# Side-chain chemistry of a minibinder against a truncated hemoglobin

A binder must cover nonpolar surface without stranding the polar groups that lose their water in the process. The site on the group 1 truncated hemoglobin from Microbacteriaceae posed this problem across several helices and loops, where aromatic and aliphatic side chains lay among amides, histidines and charges. Variants of a 91-residue helical minibinder were compared against it, each made from the running best. All structures and effects on binding described here came from computation rather than measurement.

Target sequence: MSVYDEIGGDAAVSLAVESFYDRVMADATLSPYFEGMNLHAIKDHQRDFFTVLLDGPEVYDGRSMRNAHAGLHITDEVFTRTLQHLAATLDELDVTPPLKDQVLRRIEVMRAAIVEVR

Starting binder sequence: MEKLKKLLKFIIETMIQIAKSSPHRDEEVIETLKSYLKELKEVETLDELDDLWDDVIELQAENYESFPGAVITLMLQFVFFSAALEAEKNS

This is the structural model for those sequences.
Amino acid sequence: MSVYDEIGGDAAVSLAVESFYDRVMADATLSPYFEGMNLHAIKDHQRDFFTVLLDGPEVYDGRSMRNAHAGLHITDEVFTRTLQHLAATLDELDVTPPLKDQVLRRIEVMRAAIVEVR
Amino acid sequence: MEKLKKLLKFIIETMIQIAKSSPHRDEEVIETLKSYLKELKEVETLDELDDLWDDVIELQAENYESFPGAVITLMLQFVFFSAALEAEKNS
């Protein structure tokens, strides 16, 4: 059973993407990055990407990652705020604590790879 | 391989949408991304996929002004794709 199936499939992914971007757009530090953008198209692509990513059986190991890196200029603060909004989104969708922790741990492992590139 | 190609396709399509919406819209960047989508269809090996991924990363880095939403939108996609690619290379 994939993480995709455990969180509720396509409907849950769609609600998570909507809630996440609602929170990001309310964040005055993050929202300026989206000024002028077609947010509907971006959300559709994010939904499709994460549907494919989460429906697979493979577990990612962030320690083996190479830099994904240079042009994104991601700071610890941006990474942390993005994760906080994701965590709040999962809480809003009543995702169980064990599943929420599993999702957040997969992403947190990647912080070292991302921030080291700054 | 099939999953990796689908993931990279979604990444490039997201980059095109961001670049089209950018106040610093650069048609050559958009056209290059479209050419990468055509190239992706012909990819058959992990080495070819890795080379194309390097090209995508370099294009974004050299033209980051064209991708103002990239920090938030692409951050996780780039990181997860890199992890998935490395996992496939090691399997």

## 1. p.Lys3Leu

Lys3, in binder helix 1, had no assignable partners, because the starting design could not be placed reliably on the target. Its replacement by leucine seemed not to matter for predicted binding. The pose remained uncertain, and the start stayed the running best.

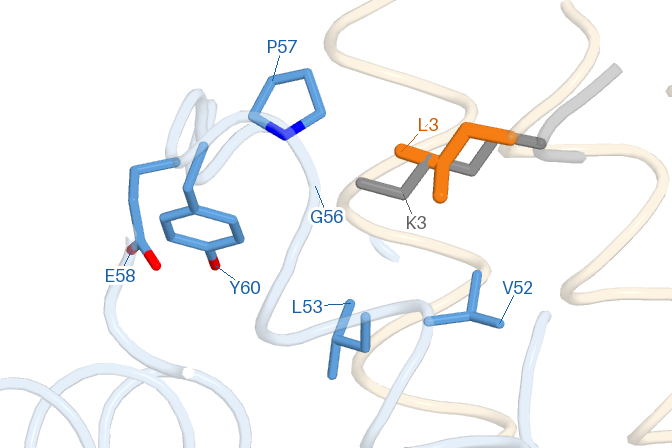
The p.Lys3Leu substitution, with the old side chain gray, the new one orange and target residues, including Val52, Leu53 and Glu58, blue. Here and below, any dashes link polar atoms that lie close in one sampled model; a bond that most other predictions lack is treated as absent in the text.

## 2. p.Leu74Phe

Leu74 in binder helix 4, also without known partners, became phenylalanine. This variant underperformed the running best in the predictions. No dependable pose emerged to explain the cost of the larger ring.

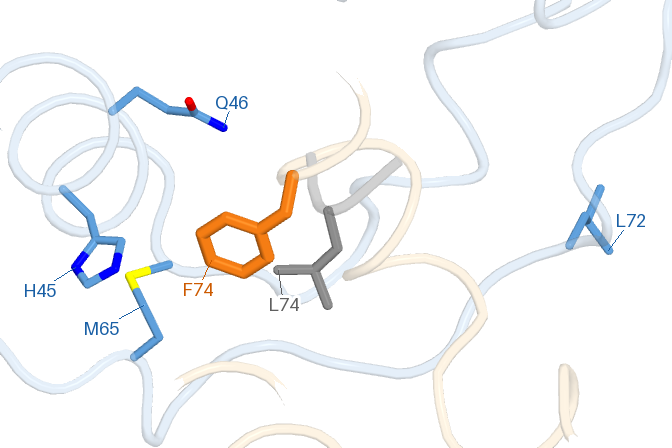
The p.Leu74Phe substitution with target His45, Gln46, Met65 and Leu72.

## 3. p.Ala84Ser

Serine added a hydroxyl at Ala84 in binder helix 4, whose contacts were undefined. The variant showed essentially unchanged predicted binding. Its placement was still unresolved, and alanine was kept.

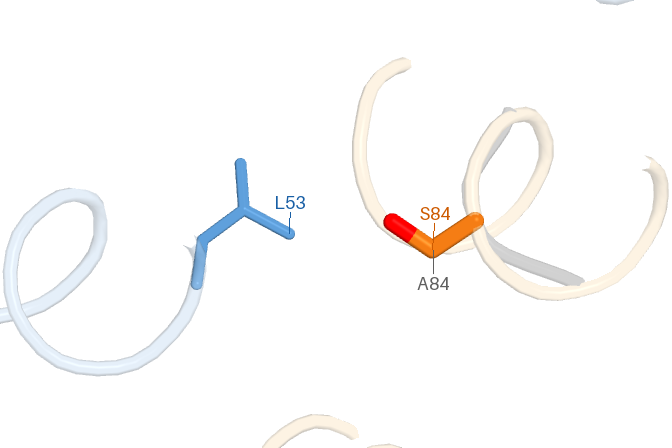
The p.Ala84Ser substitution with target Leu53, the old binder superposed on the new pose.

## 4. p.Leu7Phe/p.Ser82Trp

Aromatic residues replaced the binder's Leu7 in helix 1 and Ser82 in helix 4, neither with established contacts. Following these substitutions, the target was predicted to be bound worse than by the running best. Added bulk may have been responsible, but the pose was uncertain and neither change could be singled out.

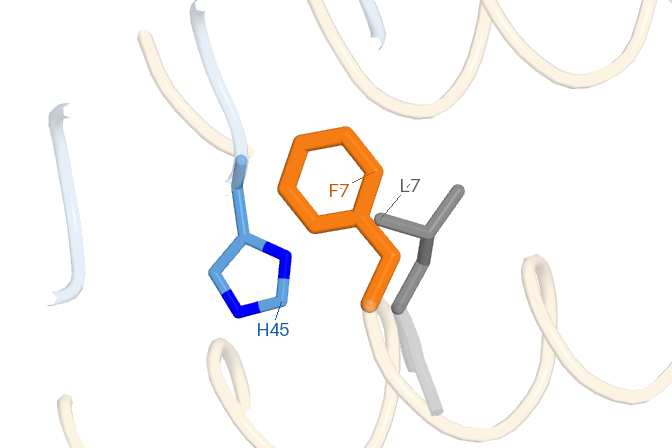
The p.Leu7Phe substitution with target His45, the old binder superposed on the new pose.

## 5. p.Gln77Val/p.Ala84Met

In binder helix 4, Gln77 became valine and Ala84 became methionine, both at positions of unknown environment. Swapping in this more hydrophobic pair was expected to leave a weaker binder. No reliable contacts were available to apportion the loss.

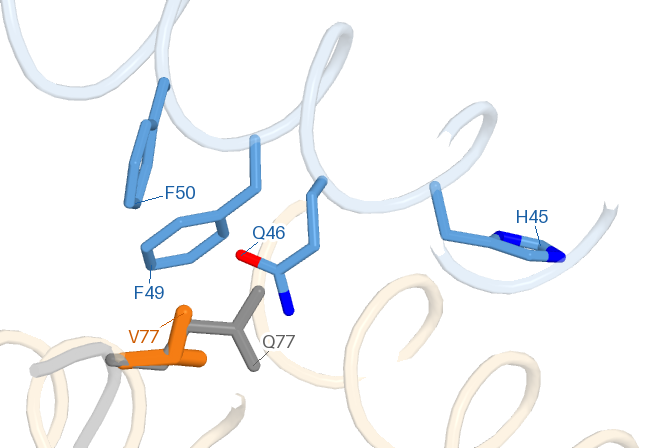
The p.Gln77Val substitution with target His45, Gln46, Phe49 and Phe50.

## 6. p.Leu7Phe/p.Val79Trp

Phenylalanine at binder Leu7 was paired with tryptophan at Val79 in helix 4, again without defined starting contacts. The combination seemed to hurt predicted binding. Either ring might have been too large, although the model gave no trustworthy geometry to support this.

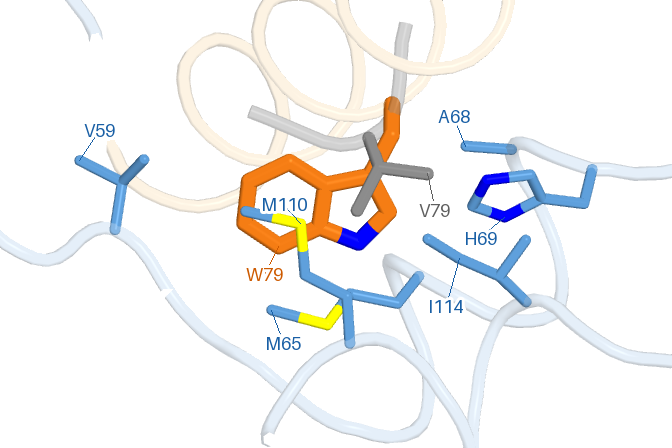
The p.Val79Trp substitution with target Met65, His69, Met110 and Ile114.

## 7. p.Leu7Tyr

Binder Leu7, its partners still unknown, was changed alone to tyrosine. The variant fell below the running best in the computed ranking. Although its pose was unsettled, the result suggested that position 7 disfavored aromatic bulk, consistent with both phenylalanine-containing pairs.

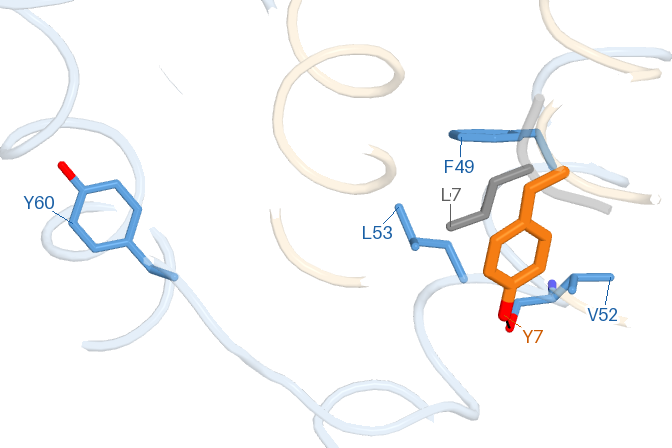
The p.Leu7Tyr substitution with target Phe49, Val52, Leu53 and Tyr60.

## 8. p.Val71Trp

Tryptophan replaced Val71, which lay early in binder helix 4 and had no assigned contacts. The variant showed about the same modelled binding. Without a secure pose, this tolerance of a large ring went unexplained, and valine was retained.

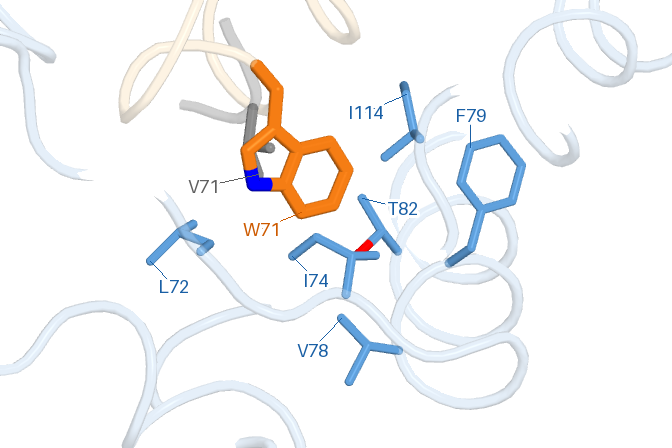
The p.Val71Trp substitution with target Leu72, Ile74, Val78 and Phe79, the old binder superposed on the new pose.

## 9. p.Gln77Val

Binder Gln77, still without located partners, became valine while Ala84 was left intact. Following this substitution, the target was expected to be bound less well than by the running best. No contacts could be assigned, but the loss of a hydrogen-bonding amide and valine's low helix propensity were both plausible causes.

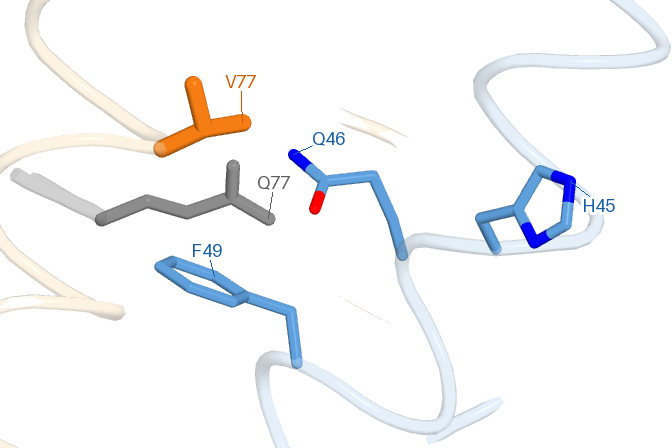
The p.Gln77Val substitution with target His45, Gln46 and Phe49.

## 10. p.Phe78Ile/p.Phe80Tyr

In binder helix 4, Phe78 gave way to isoleucine and Phe80 gained a hydroxyl; the surroundings of both were undetermined. Swapping in the pair weakened predicted binding. Lost aromatic surface or a poorly accommodated hydroxyl could have contributed, but the uncertain pose distinguished neither.

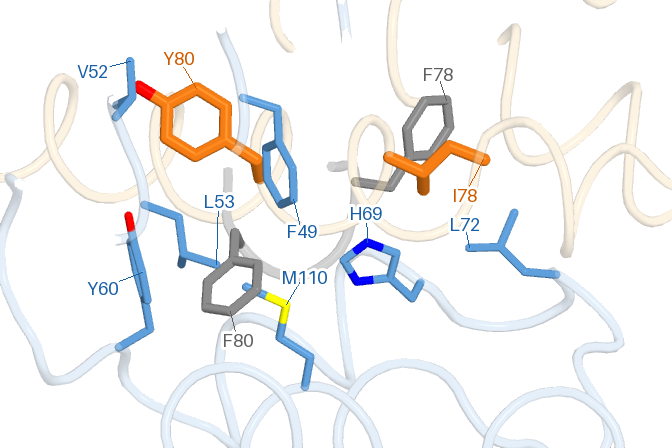
The p.Phe78Ile/p.Phe80Tyr substitutions with target Phe49, Leu53, His69 and Leu72.

## 11. p.Phe10Met/p.Thr14Leu

Phe10 and Thr14, a turn apart in binder helix 1 and without known partners, became methionine and leucine. The pair seemed to make little difference to predicted binding. Contacts could nevertheless be assigned: Met10 lay against target Asp48, Phe49 and Tyr60, and Leu14 against target His45 and Met65. A defined pose thus did not ensure a higher rank, and neither substitution was kept.

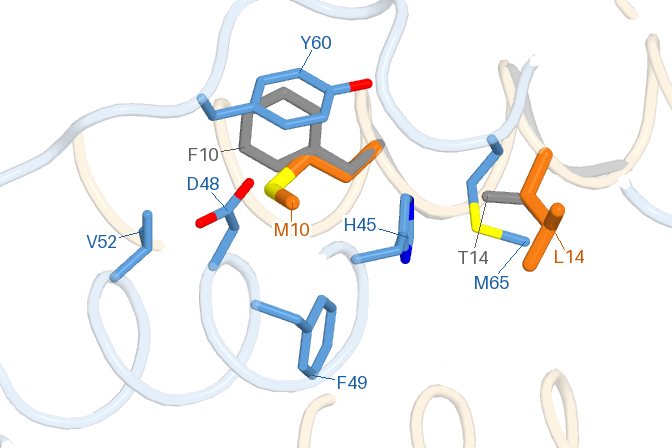
The p.Phe10Met/p.Thr14Leu substitutions with target His45, Asp48, Phe49, Tyr60 and Met65, the old binder superposed on the new pose.

## 12. p.Ser21Asp

Aspartate replaced Ser21 in binder helix 1, which had no defined contacts in the starting design. The variant outperformed the running best in the predictions and took its place. Asp21 rested against target Met37 and hydrogen-bonded to the backbone of target Asn38. A carboxylate is a good acceptor for a backbone NH, so it probably helped fix the helix against this loop.

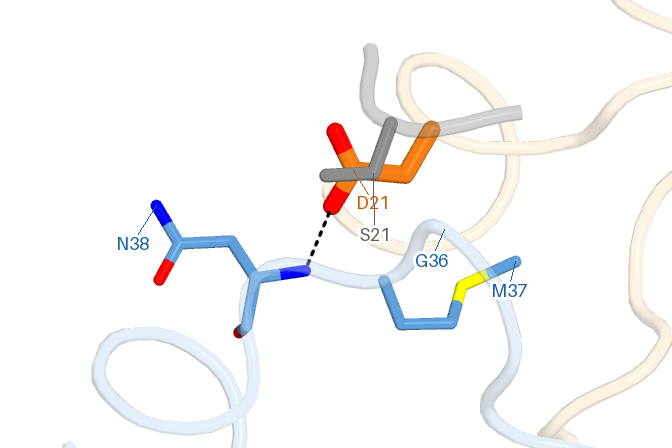
The p.Ser21Asp substitution with target Gly36, Met37 and Asn38.

## 13. p.Leu7Asp

Binder Leu7, which in the running best nestled against target Phe49, Val52 and Leu53, became aspartate. The variant showed far poorer predicted binding and was discarded. It could no longer be placed reliably, probably because this nonpolar patch offered a charge no compensation for lost water. Together with the aromatic variants, this suggested a need for a medium-sized aliphatic residue.

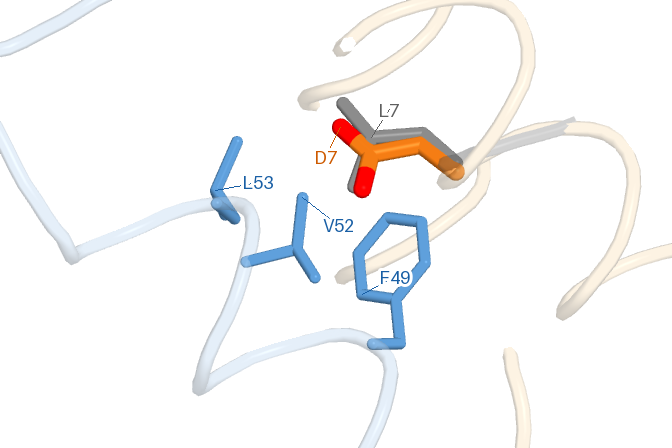
The p.Leu7Asp substitution with target Phe49, Val52 and Leu53, the variant superposed on the earlier pose.

## 14. p.Asp21Val/p.Gln77Phe

Valine replaced binder Asp21, the partner of target Met37 and Asn38. Phenylalanine replaced binder Gln77, which touched target Gln46 and Phe49 and hydrogen-bonded to the former. Following both changes, the target was predicted to be bound far worse than by the running best. No dependable pose remained. Neither new side chain could supply the original hydrogen bond, a likely cause of the loss, although their shares could not be separated.

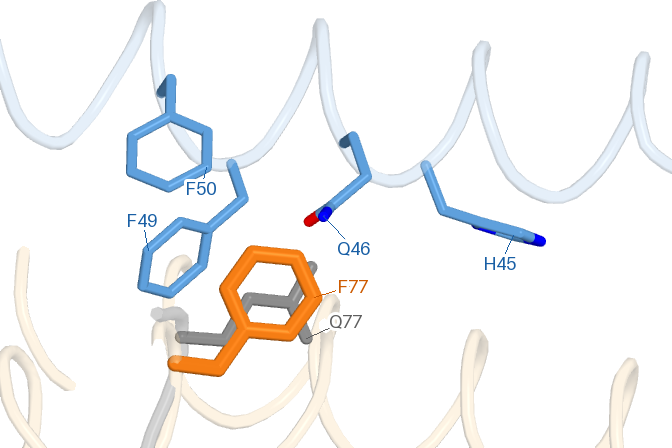
The p.Gln77Phe substitution with target His45, Gln46, Phe49 and Phe50, the variant superposed on the earlier pose.

## 15. p.Glu13Arg

Glu13 in binder helix 1 only grazed target His45. Swapping in arginine left a binder predicted to be about equally good, and the change was not retained. The pose shifted, with Arg13 contacting target Tyr60 and hydrogen-bonding to it through the binder backbone.

Binder Lys3 gained packing and a salt bridge with target Asp55, and binder Lys6 reached target Glu58. However, Lys3 lost its bond to the Asp55 backbone, and both it and binder Phe10 left target Val52. These gains and losses may have cancelled.

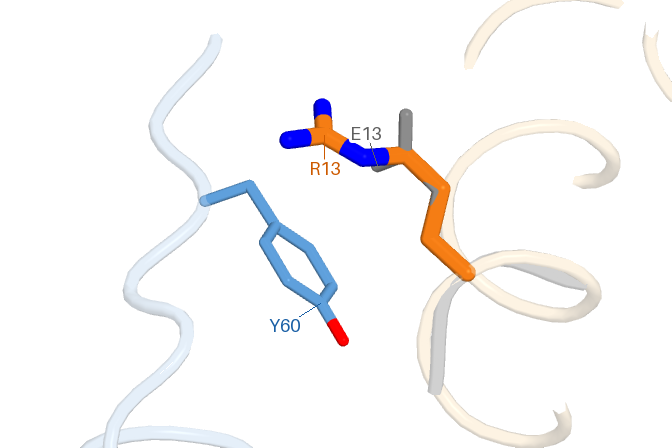
The p.Glu13Arg substitution with target Tyr60, the old binder superposed on the new pose.

## 16. p.Ala83Gln

Ala83 in binder helix 4, which contacted target Met65, became glutamine. The substitution seemed to help predicted binding and was carried forward alongside Asp21. Gln83 lay against target Tyr60 and Arg106, hydrogen-bonding to both the backbone and the side chain of that arginine. The amide's reach to these polar partners apparently outweighed packing lost elsewhere, between binder Ile18, Ile57 and Ile72 and target Ile42, His69 and Tyr33, respectively.

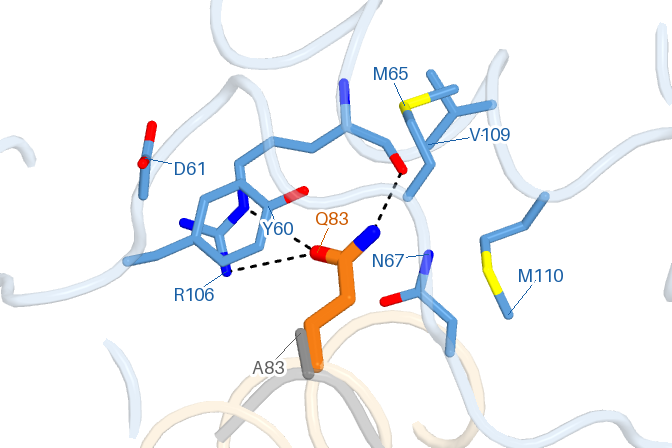
The p.Ala83Gln substitution with target Tyr60, Met65, Arg106 and Met110.

## 17. p.Phe10Ile/p.Pro68Lys

Isoleucine replaced binder Phe10, which touched target Asp48, Phe49 and Val52, while lysine replaced Pro68, a binder loop residue resting on target Met37. The pair far outperformed the running best in the predictions and was retained.

Ile10 kept the Asp48 and Phe49 contacts, and Lys68 merely brushed target Tyr33. The backbone-to-backbone hydrogen bond with Tyr33 passed from binder Gly69 to Ala70, which also gained contact with target Phe34. Binder Ile18 regained target Ile42, whereas binder Ile72 and Leu76 lost target Phe20 and Phe50, respectively. A smaller side chain at position 10 or a loop freed from proline may have let the binder settle better, but neither substitution was isolated.

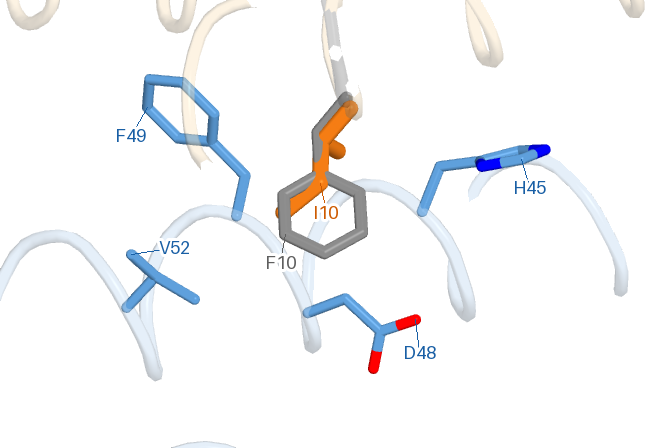
The p.Phe10Ile substitution with target His45, Asp48, Phe49 and Val52.

## The interface favored by the predictions

The best design overall carried p.Phe10Ile/p.Ser21Asp/p.Pro68Lys/p.Ala83Gln. It ranked far above the start in predicted binding, with a confidently modelled interface.

Final binder sequence: MEKLKKLLKIIIETMIQIAKDSPHRDEEVIETLKSYLKELKEVETLDELDDLWDDVIELQAENYESFKGAVITLMLQFVFFSQALEAEKNS

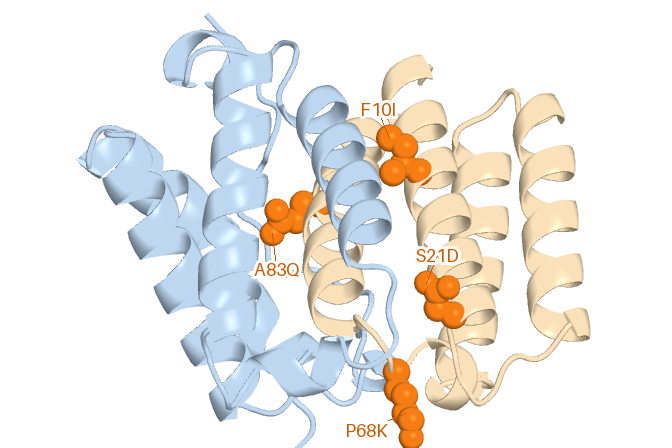
The final complex, with the target pale blue, the binder pale orange and side chains differing from the start as orange spheres.

The predictions favored a hydrophobic center built from helices 1 and 4. Binder Leu7, Ile10, Ile11 and Phe80 gathered around target Phe49. Binder Val71 and Ile72 met target Tyr33, Met75 and Phe78 met target Leu72, and Val79 met target Met110 and Ile114. The evidence was clearest for a medium aliphatic side chain at position 7, while several of these positions were never varied. Isoleucine at 10 and lysine at 68 were supported only as a pair.

Around that center, the predictions favored hydrogen-bonding side chains: aspartate at binder position 21 for the target Asn38 backbone, glutamine at 77 for target Gln46, and glutamine at 83 for target Arg106. They disfavored a negative charge or aromatic bulk at 7, phenylalanine at 74 and loss of the amide at 77. Valine at 21, tryptophan at 79 or 82, and changes to the phenylalanines at 78 and 80 also appeared best avoided, although each was seen only in combination.